The target is methylated-DNA--[protein]-cysteine S-methyltransferase, or possibly one domain of it.

Target sequence: MNFYQTVYALARQIPRGRVATYGQLALLAGSPRASRVVGGAMRRCPAGAGVPCHRVVGREGRLAPEGTFGPLDEQRLLLEAEGIEITPDRRVDLQKYRWDGTLKTE

Starting nanobody (VHH), numbered sequentially along the chain: DVQLVESGGGLVQPGGSLRLSCAASGFISSLSLMGWFRQAPGKEREFIGAIRWKSGKPFYAVSEKGRFTISRDNSKNTLYLQMNSLRPEDTAVYYCAAEKSGDYGYDSFSYWGQGTLVTVSS

Computed backbone of the complex, before any changes:
């Protein structure tokens, strides 16, 4: 399984209403220095494959730039639909919403 | 202002077990993660797992298949790595590391121990 496939599989494990950072996914994928590559995978998220790439945010909870997930602010809209509060400067409070990182063992 | 010191490395035969310790001192109340990395000769440093300081709950890299267990002594600022069923491929320098930011990114791990060598060889 290639690195992008591993990252998308990890992203699928983020529960609705929770977020993970690019760095968190890079750690879990076993490539701790690969946060930029994780960011690239999120920007290339396959439409219609059921990967919740909108639940992945940057350092300090920063959302991806507007336009990353479509022509509107789709990441904000999708996260707000899950009950996640987004600050005016486009951040998620990681103390409140971070996924605990526990992987399913089977 | 946080210092980490690993101990417990050494020579062990294949199939054996070893427990590593990482003693933390200094201003540790604001840590977010404390965990274990390793680096085999000629290879990139890899993440093994970490404990979330707030909850005490461990998590592991996806490649980890249950041979290694991370725990913490609640009465002491000591992190443990229990390694079982050791193989020659586990030969590496093992590092304890910690971060405060909550970003969980590799670059956020600002505090590192000196490393302890584990050699698995017959």
């Amino acid at each position: 399984m290639n690195f992008y496939q591993t990252v998308y599989a990890l992203a699928r494990q983020i529960p609705r209403g929770r977020v993970a950072t690019y760095g968190q996914l890079a750690l879990l994928a076993g490539s701790p220095r690969a946060s930029r590559v994780v960011g690239g995978a999120m920007r290339r998220c396959p439409a219609g494959a059921g990967v919740p790439c909108h639940r992945v945010v940057g350092r300090e909870g920063r959302l991806a730039p507007e336009g990353t997930f479509g022509p509107l602010d789709e990441q904000r809209l999708l996260l707000e639909a899950e009950g996640i509060e987004i600050t005016p400067d486009r951040r998620v409070d990681l103390q409140k919403y971070r996924w605990d990182g526990t992987l399913k063992t089977e | 202002d946080v210092q980490l010191v690993e101990s417990g490395g050494g020579l062990v035969q294949p199939g054996g077990s070893l427990r590593l310790s990482c003693a933390a001192s200094g201003f540790i109340s604001s840590l977010s993660l404390m965990g274990w990395f390793r680096q085999a000769p000629g290879k990139e440093r890899e993440f093994i797992g970490a404990i979330r300081w707030k909850s005490g709950k461990p998590f592991y890299a996806v490649s980890e298949k249950g041979r290694f267990t991370i725990s913490r002594d609640n009465s002491k600022n000591t992190l443990y790595l229990q390694m079982n069923s050791l193989r020659p491929e586990d030969t590496a320098v093992y590092y304890c590391a910690a971060e405060k930011s909550g970003d969980y990114g590799y670059d956020s791990f600002s505090y590192w121990g000196q490393g302890t060598l584990v050699t698995v060889s017959s």

All structures and binding outcomes here are computed predictions, not measurements.

Trial 1 makes D103S in CDR3, and computed binding is about unchanged. In the parent, D103 forms a salt bridge with target R59 and hydrogen bonds involving the backbone with target T21 and E60. Serine trades these for a backbone hydrogen bond to target R98, while binder V62 gains contact with target L10. The salt bridge appears dispensable. The starting design remains the parent.

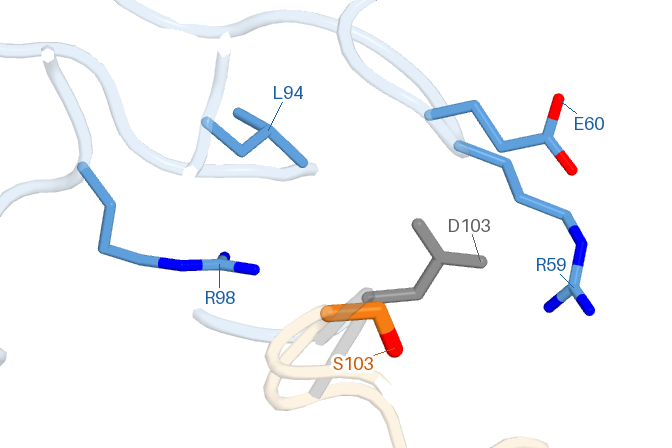
D103S beside target R59, E60, L94 and R98, with the old side chain in gray, the new one in orange and target residues in blue. Here and below, any dashes link polar atoms that lie close in one sampled model; the description keeps to bonds found in a majority of the models.

Trial 2, R52I+D103W, ranks far worse than the parent. R52, in CDR2, lies against target D100, and binder D103 makes polar contacts with target T21, R59 and E60. The variant cannot be placed reliably, so its contacts are unknown. Hydrophobic side chains may suit these polar sites poorly, but neither substitution can be blamed alone.

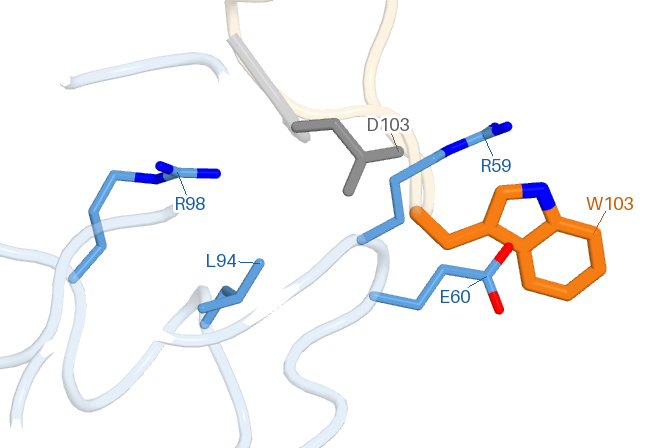
D103W near target R59, E60, L94 and R98, with the variant superimposed on the parent's pose.

In trial 3, K57R in CDR2 ranks level with the parent and is not kept. The lysine's salt bridge with target D100 gives way to an arginine that only grazes target D100 and T102. This salt bridge, too, seems to contribute little.

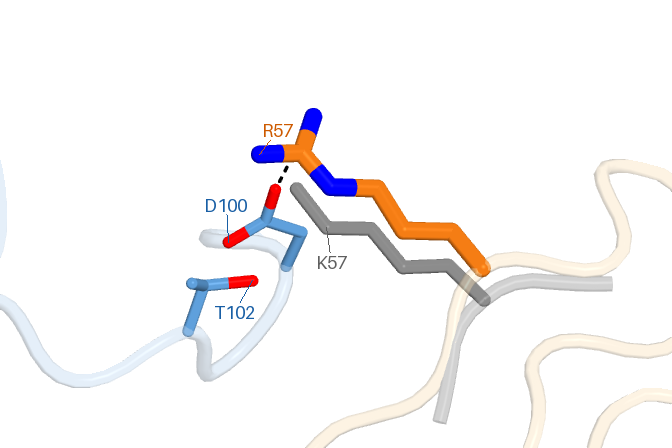
K57R with target D100 and T102.

Trial 4 puts Y106M+F109K into CDR3 and is predicted to weaken binding greatly. The parent's Y106 rests on target P32 and R33 and hydrogen-bonds to that arginine, while its F109 covers target L27. No dependable binding pose emerges for the variant. Losing both aromatic rings and bringing a charge toward a leucine could each be costly.

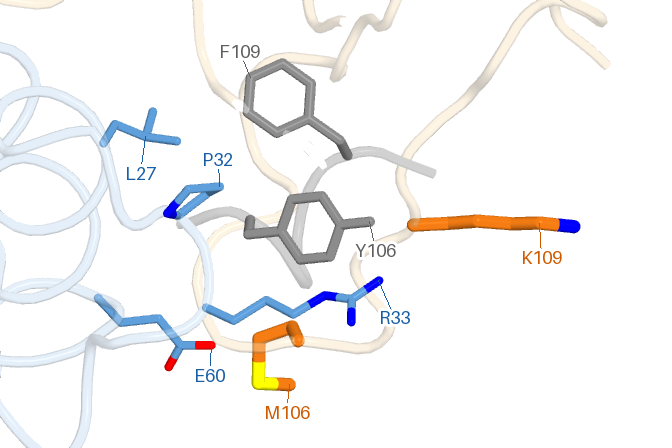
Y106M+F109K overlaid on the parent's pose, with target L27, P32, R33 and E60.

With Y106K in trial 5, computed binding goes down. The variant's placement is again uncertain, leaving no new contacts to compare. Lysine lacks the ring that lies on target P32 and R33, and its positive charge might also be repelled by the arginine.

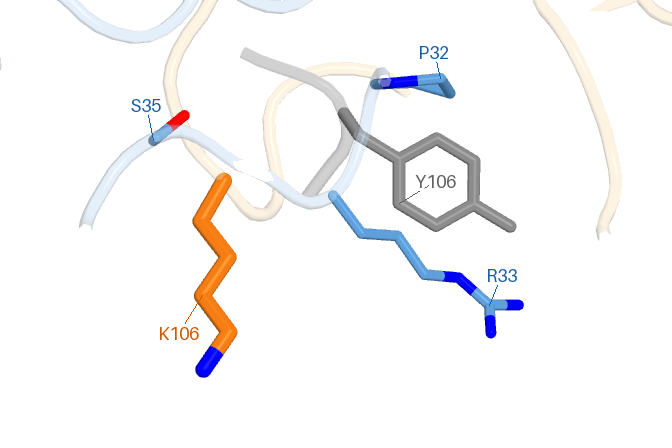
Y106K overlaid on the parent's pose, with target P32, R33 and S35.

Trial 6, K57L+Y106E, is predicted to bind more weakly. Binder L57 loses the salt bridge with target D100 and finds no lasting partner. Binder E106 still touches target P32 and R33 and forms a salt bridge with the latter, but binder R45 now brings a like charge close to that arginine. New contacts from binder V62 to target L10 and binder Y104 to target L27 do not make up the difference. A complementary charge at 106 is not enough in this pair.

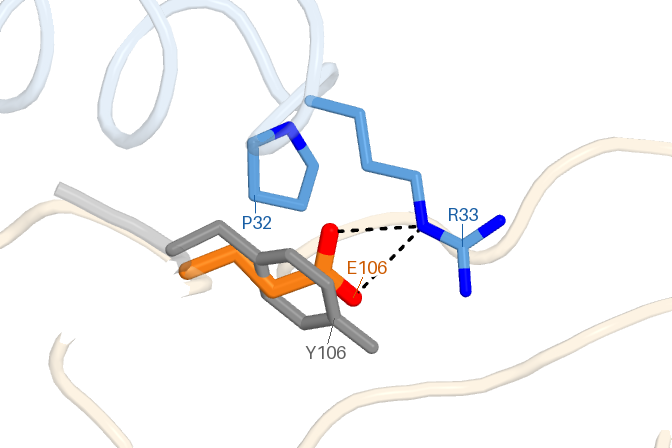
Y106E with target P32 and R33.

Trial 7 combines R52F+F59L in CDR2 and ranks worse. Binder F52 stays against target D100, binder L59 keeps target L28 and adds G101, and binder V62 reaches target L10. With packing retained, the contacts do not explain the decline.

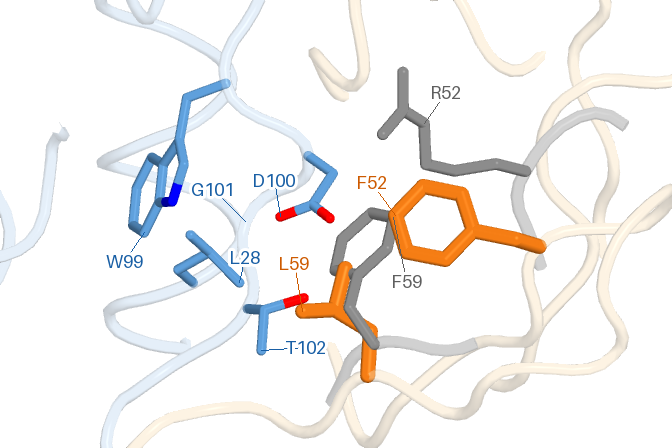
R52F+F59L among target L28, W99, D100, G101 and T102.

Trial 8, Y104G in CDR3, leaves predicted binding much as it is, and the parent stays. The tyrosine lies against target Q24 and R98, whereas glycine only brushes that area, and binder F109 also loses its contact with target L27. The contacts do not show why so much packing can go at so little cost, but this ring appears less important than binder Y106.

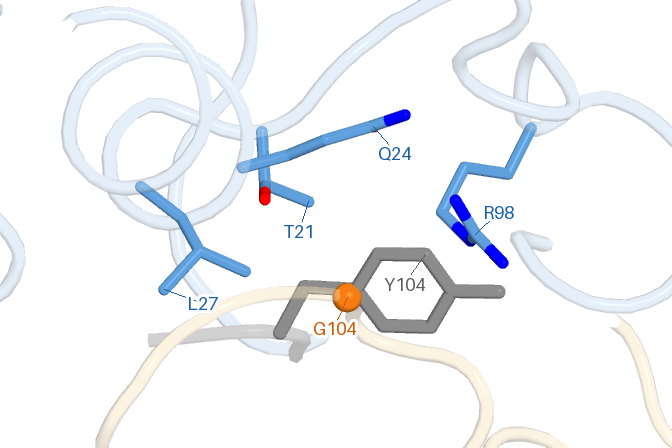
Y104G with target T21, Q24, L27 and R98.

In trial 9, D103L+Y104R is predicted to weaken binding. Binder L103 gives up the aspartate's polar contacts, and R104 trades the tyrosine's packing for a position near the like-charged target R59. The rest of the loop shifts as well: G102 loses its backbone hydrogen bond to target R98, and binder Y106 moves from target P32 and R33 to Q24. Repulsion and this rearrangement plausibly outweigh the gains, which include a salt bridge from binder R52 to target D100.

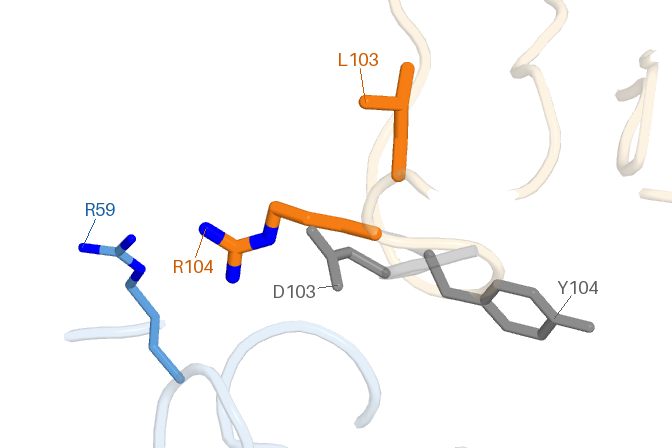
D103L+Y104R near target R59, with the parent superimposed on the variant's pose.

Trial 10 makes E99I+G102L in CDR3, and computed binding goes down. Binder position 99 has no stable target contact before or after. L102 keeps the glycine's backbone hydrogen bond to target R98 and adds packing against target L94 and Q95. Elsewhere, binder Y104 gains a hydrogen bond to target R98, and binder V62 exchanges target A29 for L10. These mostly added contacts do not account for the result, and the cost may lie within the loop itself.

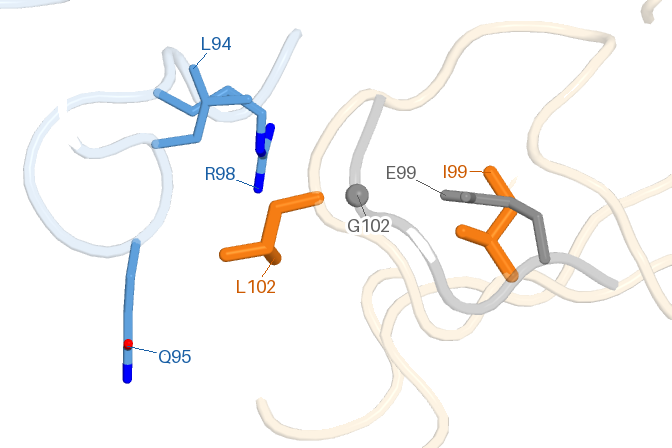
E99I+G102L with target L94, Q95 and R98.

Trial 11, Y106L, ranks worse. Leucine still sits against target P32 and R33 but cannot make the tyrosine's hydrogen bond to the arginine. Together with the other replacements at 106, this suggests that the site favors a flat ring carrying a polar group over hydrophobic bulk or charge alone.

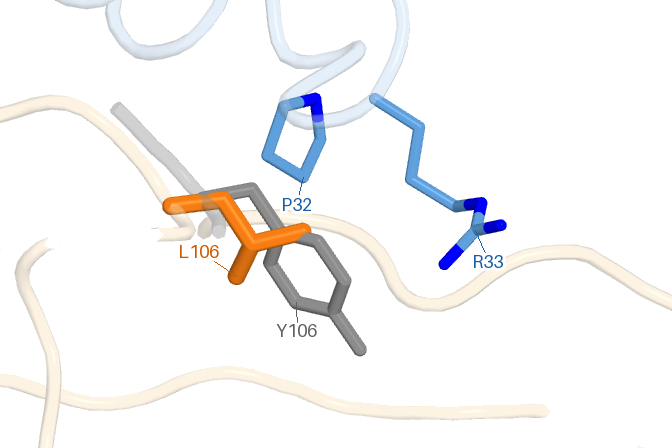
Y106L with target P32 and R33.

With K57R+G105L in trial 12, computed binding holds steady, and neither substitution is kept. This time binder R57 preserves the salt bridge with target D100. In CDR3, L105 packs against target G23, which the glycine only skims. Since K57R is neutral alone, the leucine appears to be tolerated without adding anything.

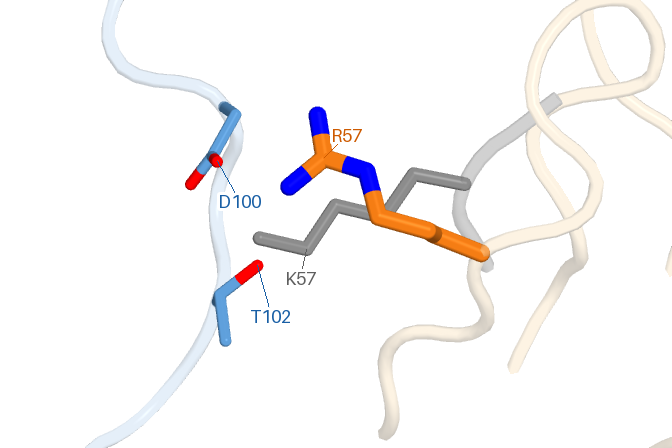
K57R with target D100 and T102.

Trial 13 makes E99T+S108Y in CDR3 and is predicted to strengthen binding. Position 99 still has no lasting contact with the target. Binder S108 has none either, but Y108 lies against target R59 and E60 and hydrogen-bonds to both. Binder D103 also adds packing and a hydrogen bond with target T21, and binder V62 reaches target L10. The tyrosine offers the most visible explanation, although an indirect effect of E99T cannot be excluded. This variant becomes the parent.

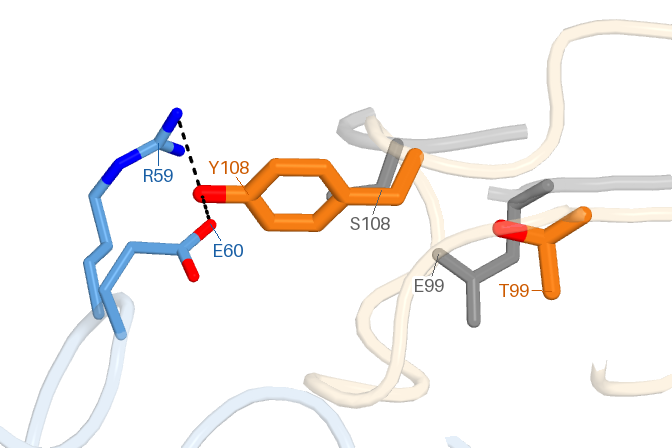
E99T+S108Y with target R59 and E60.

Trial 14, L33A+G102S, ranks better than that parent. Binder position 33, in CDR1, does not consistently touch the target as either residue. S102 retains the backbone hydrogen bond to target R98 and adds contact with target L94 and Q95. Leucine reaches the same residues in trial 10, so these contacts alone do not guarantee a gain. Serine may fit the loop better, or the accompanying substitutions may make the difference. Both L33A and G102S are carried forward.

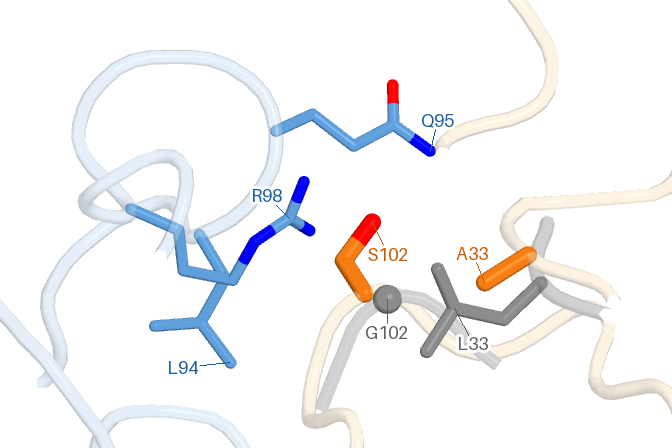
L33A+G102S with target L94, Q95 and R98.

In trial 15, S101D+G105H in CDR3 sends computed binding down sharply. Binder position 101 remains without a stable partner, and H105 makes only glancing contact with target G23, S35 and R59, as glycine does with G23 and Q24. The losses fall on neighbors: binder S102 leaves target L94 and Q95, and binder Y104 loses the hydrogen bond it makes to target R98 in this parent. The new charge, the histidine ring or both may distort the loop.

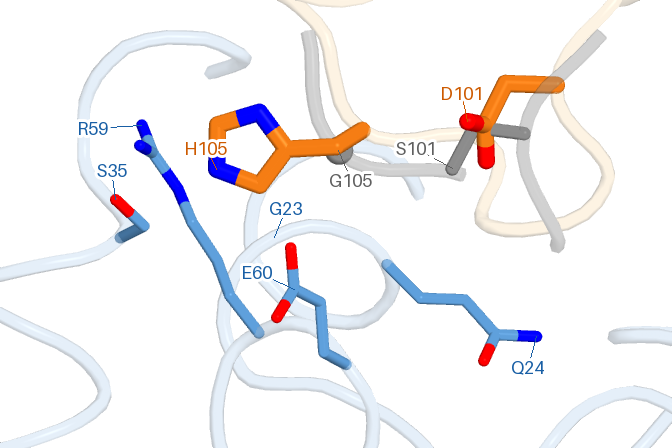
S101D+G105H with target G23, Q24, S35, R59 and E60.

Trial 16, F59R in CDR2, is predicted to bind far more weakly. The parent's phenylalanine rests on target L28 and G101, and the arginine variant has no trustworthy pose. A charged side chain is probably a poor match for this nonpolar patch.

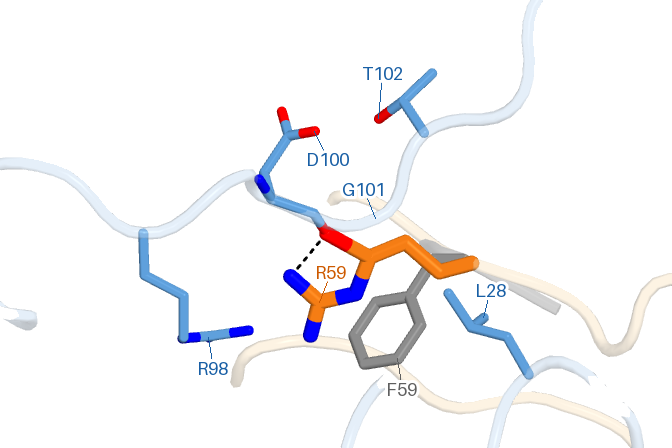
F59R with target L28, R98, D100, G101 and T102.

Trial 17 makes R52N in CDR2, and computed binding goes up. In this parent, R52 packs against target D100, forms a salt bridge with it, and hydrogen-bonds to its backbone and to target T102. Asparagine keeps only the packing and the hydrogen bond to the D100 backbone, so the contacts alone do not explain the gain. A shorter polar side chain may make that bond at less cost in flexibility and desolvation. R52N joins the parent.

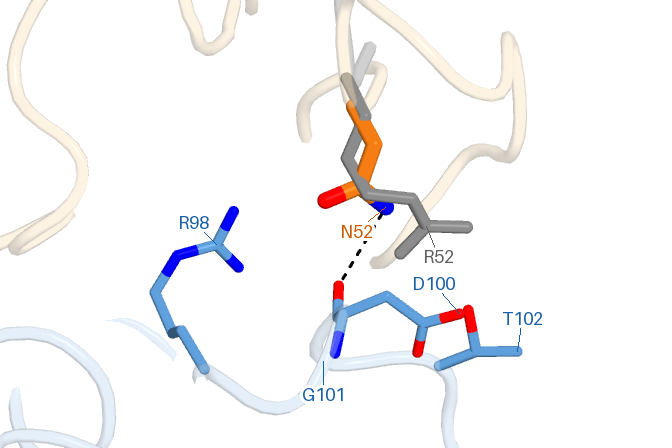
R52N with target R98, D100, G101 and T102.

Trial 18, S102T+G105A in CDR3, ranks worse. Binder T102 keeps its contacts with target L94 and R98 but loses Q95, while binder A105 settles against target G23. Binder K57 gains a salt bridge with target D100 and binder D103 touches target L94, yet binder N52 loses its hydrogen bond to the D100 backbone. The lost contacts may matter more than the new ones, though the effects of the two substitutions cannot be separated.

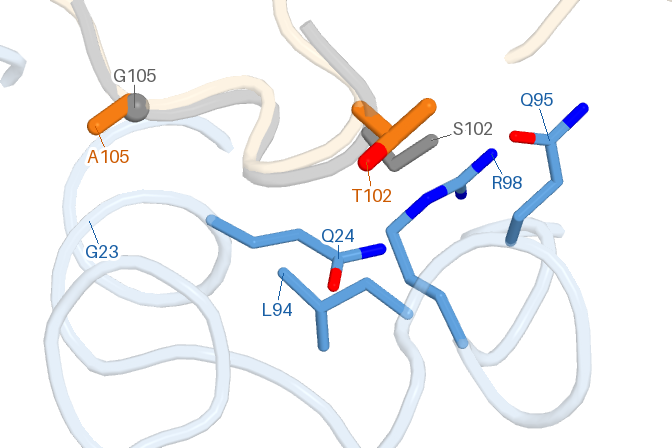
S102T+G105A with target G23, Q24, L94, Q95 and R98.

The best design comes from trial 17. It carries L33A+R52N+E99T+G102S+S108Y, ranks far better than the start and has a confidently predicted interface.

Final sequence: DVQLVESGGGLVQPGGSLRLSCAASGFISSLSAMGWFRQAPGKEREFIGAINWKSGKPFYAVSEKGRFTISRDNSKNTLYLQMNSLRPEDTAVYYCAATKSSDYGYDYFSYWGQGTLVTVSS

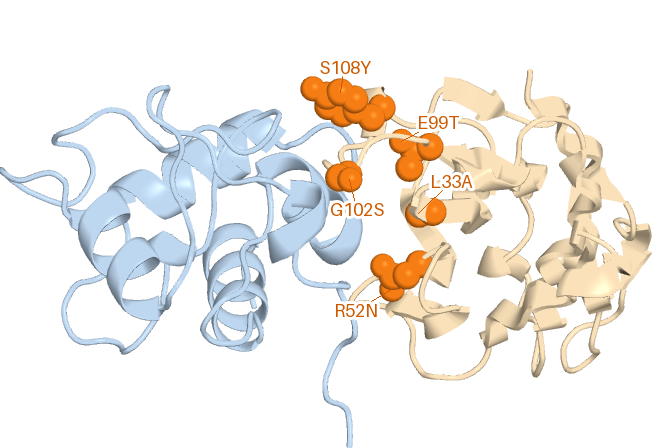
The whole final complex, with the target in pale blue, the binder in pale orange and side chains that differ from the start as orange spheres.

Against this target, the predictions favor a binder that combines hydrophobic packing with well-placed hydrogen bonds. Binder F37, F47 and F109 gather on target L27. Binder V62 contacts target L10, A29 and L103 and pairs backbones with target L28, while binder E44 forms a salt bridge with target R33. Of these, the framework positions 37, 44, 47 and 62 are untested by substitution. Phenylalanine is the preferred residue at binder position 59, next to target G101.

In CDR3, the predictions favor tyrosine at 106 against target P32 and R33, and at 108, tested only alongside T99, against target R59 and E60. Each both packs and hydrogen-bonds. Compact polar residues do well at binder position 52, where asparagine meets the target D100 backbone, and at 102, where serine, tested only alongside A33, meets target L94, Q95 and R98. Binder D103 and Y104 also make contacts, but each tolerates a smaller residue on its own in the starting design.

The changes to avoid are arginine at binder position 59 and replacement of Y106. On the less direct evidence of paired substitutions, the predictions also disfavor hydrophobic residues at 52 or 103, positive charge at 104 or 109, side chains larger than serine at 102, and S101D+G105H. An added salt bridge or contact is not by itself a sign of tighter predicted binding.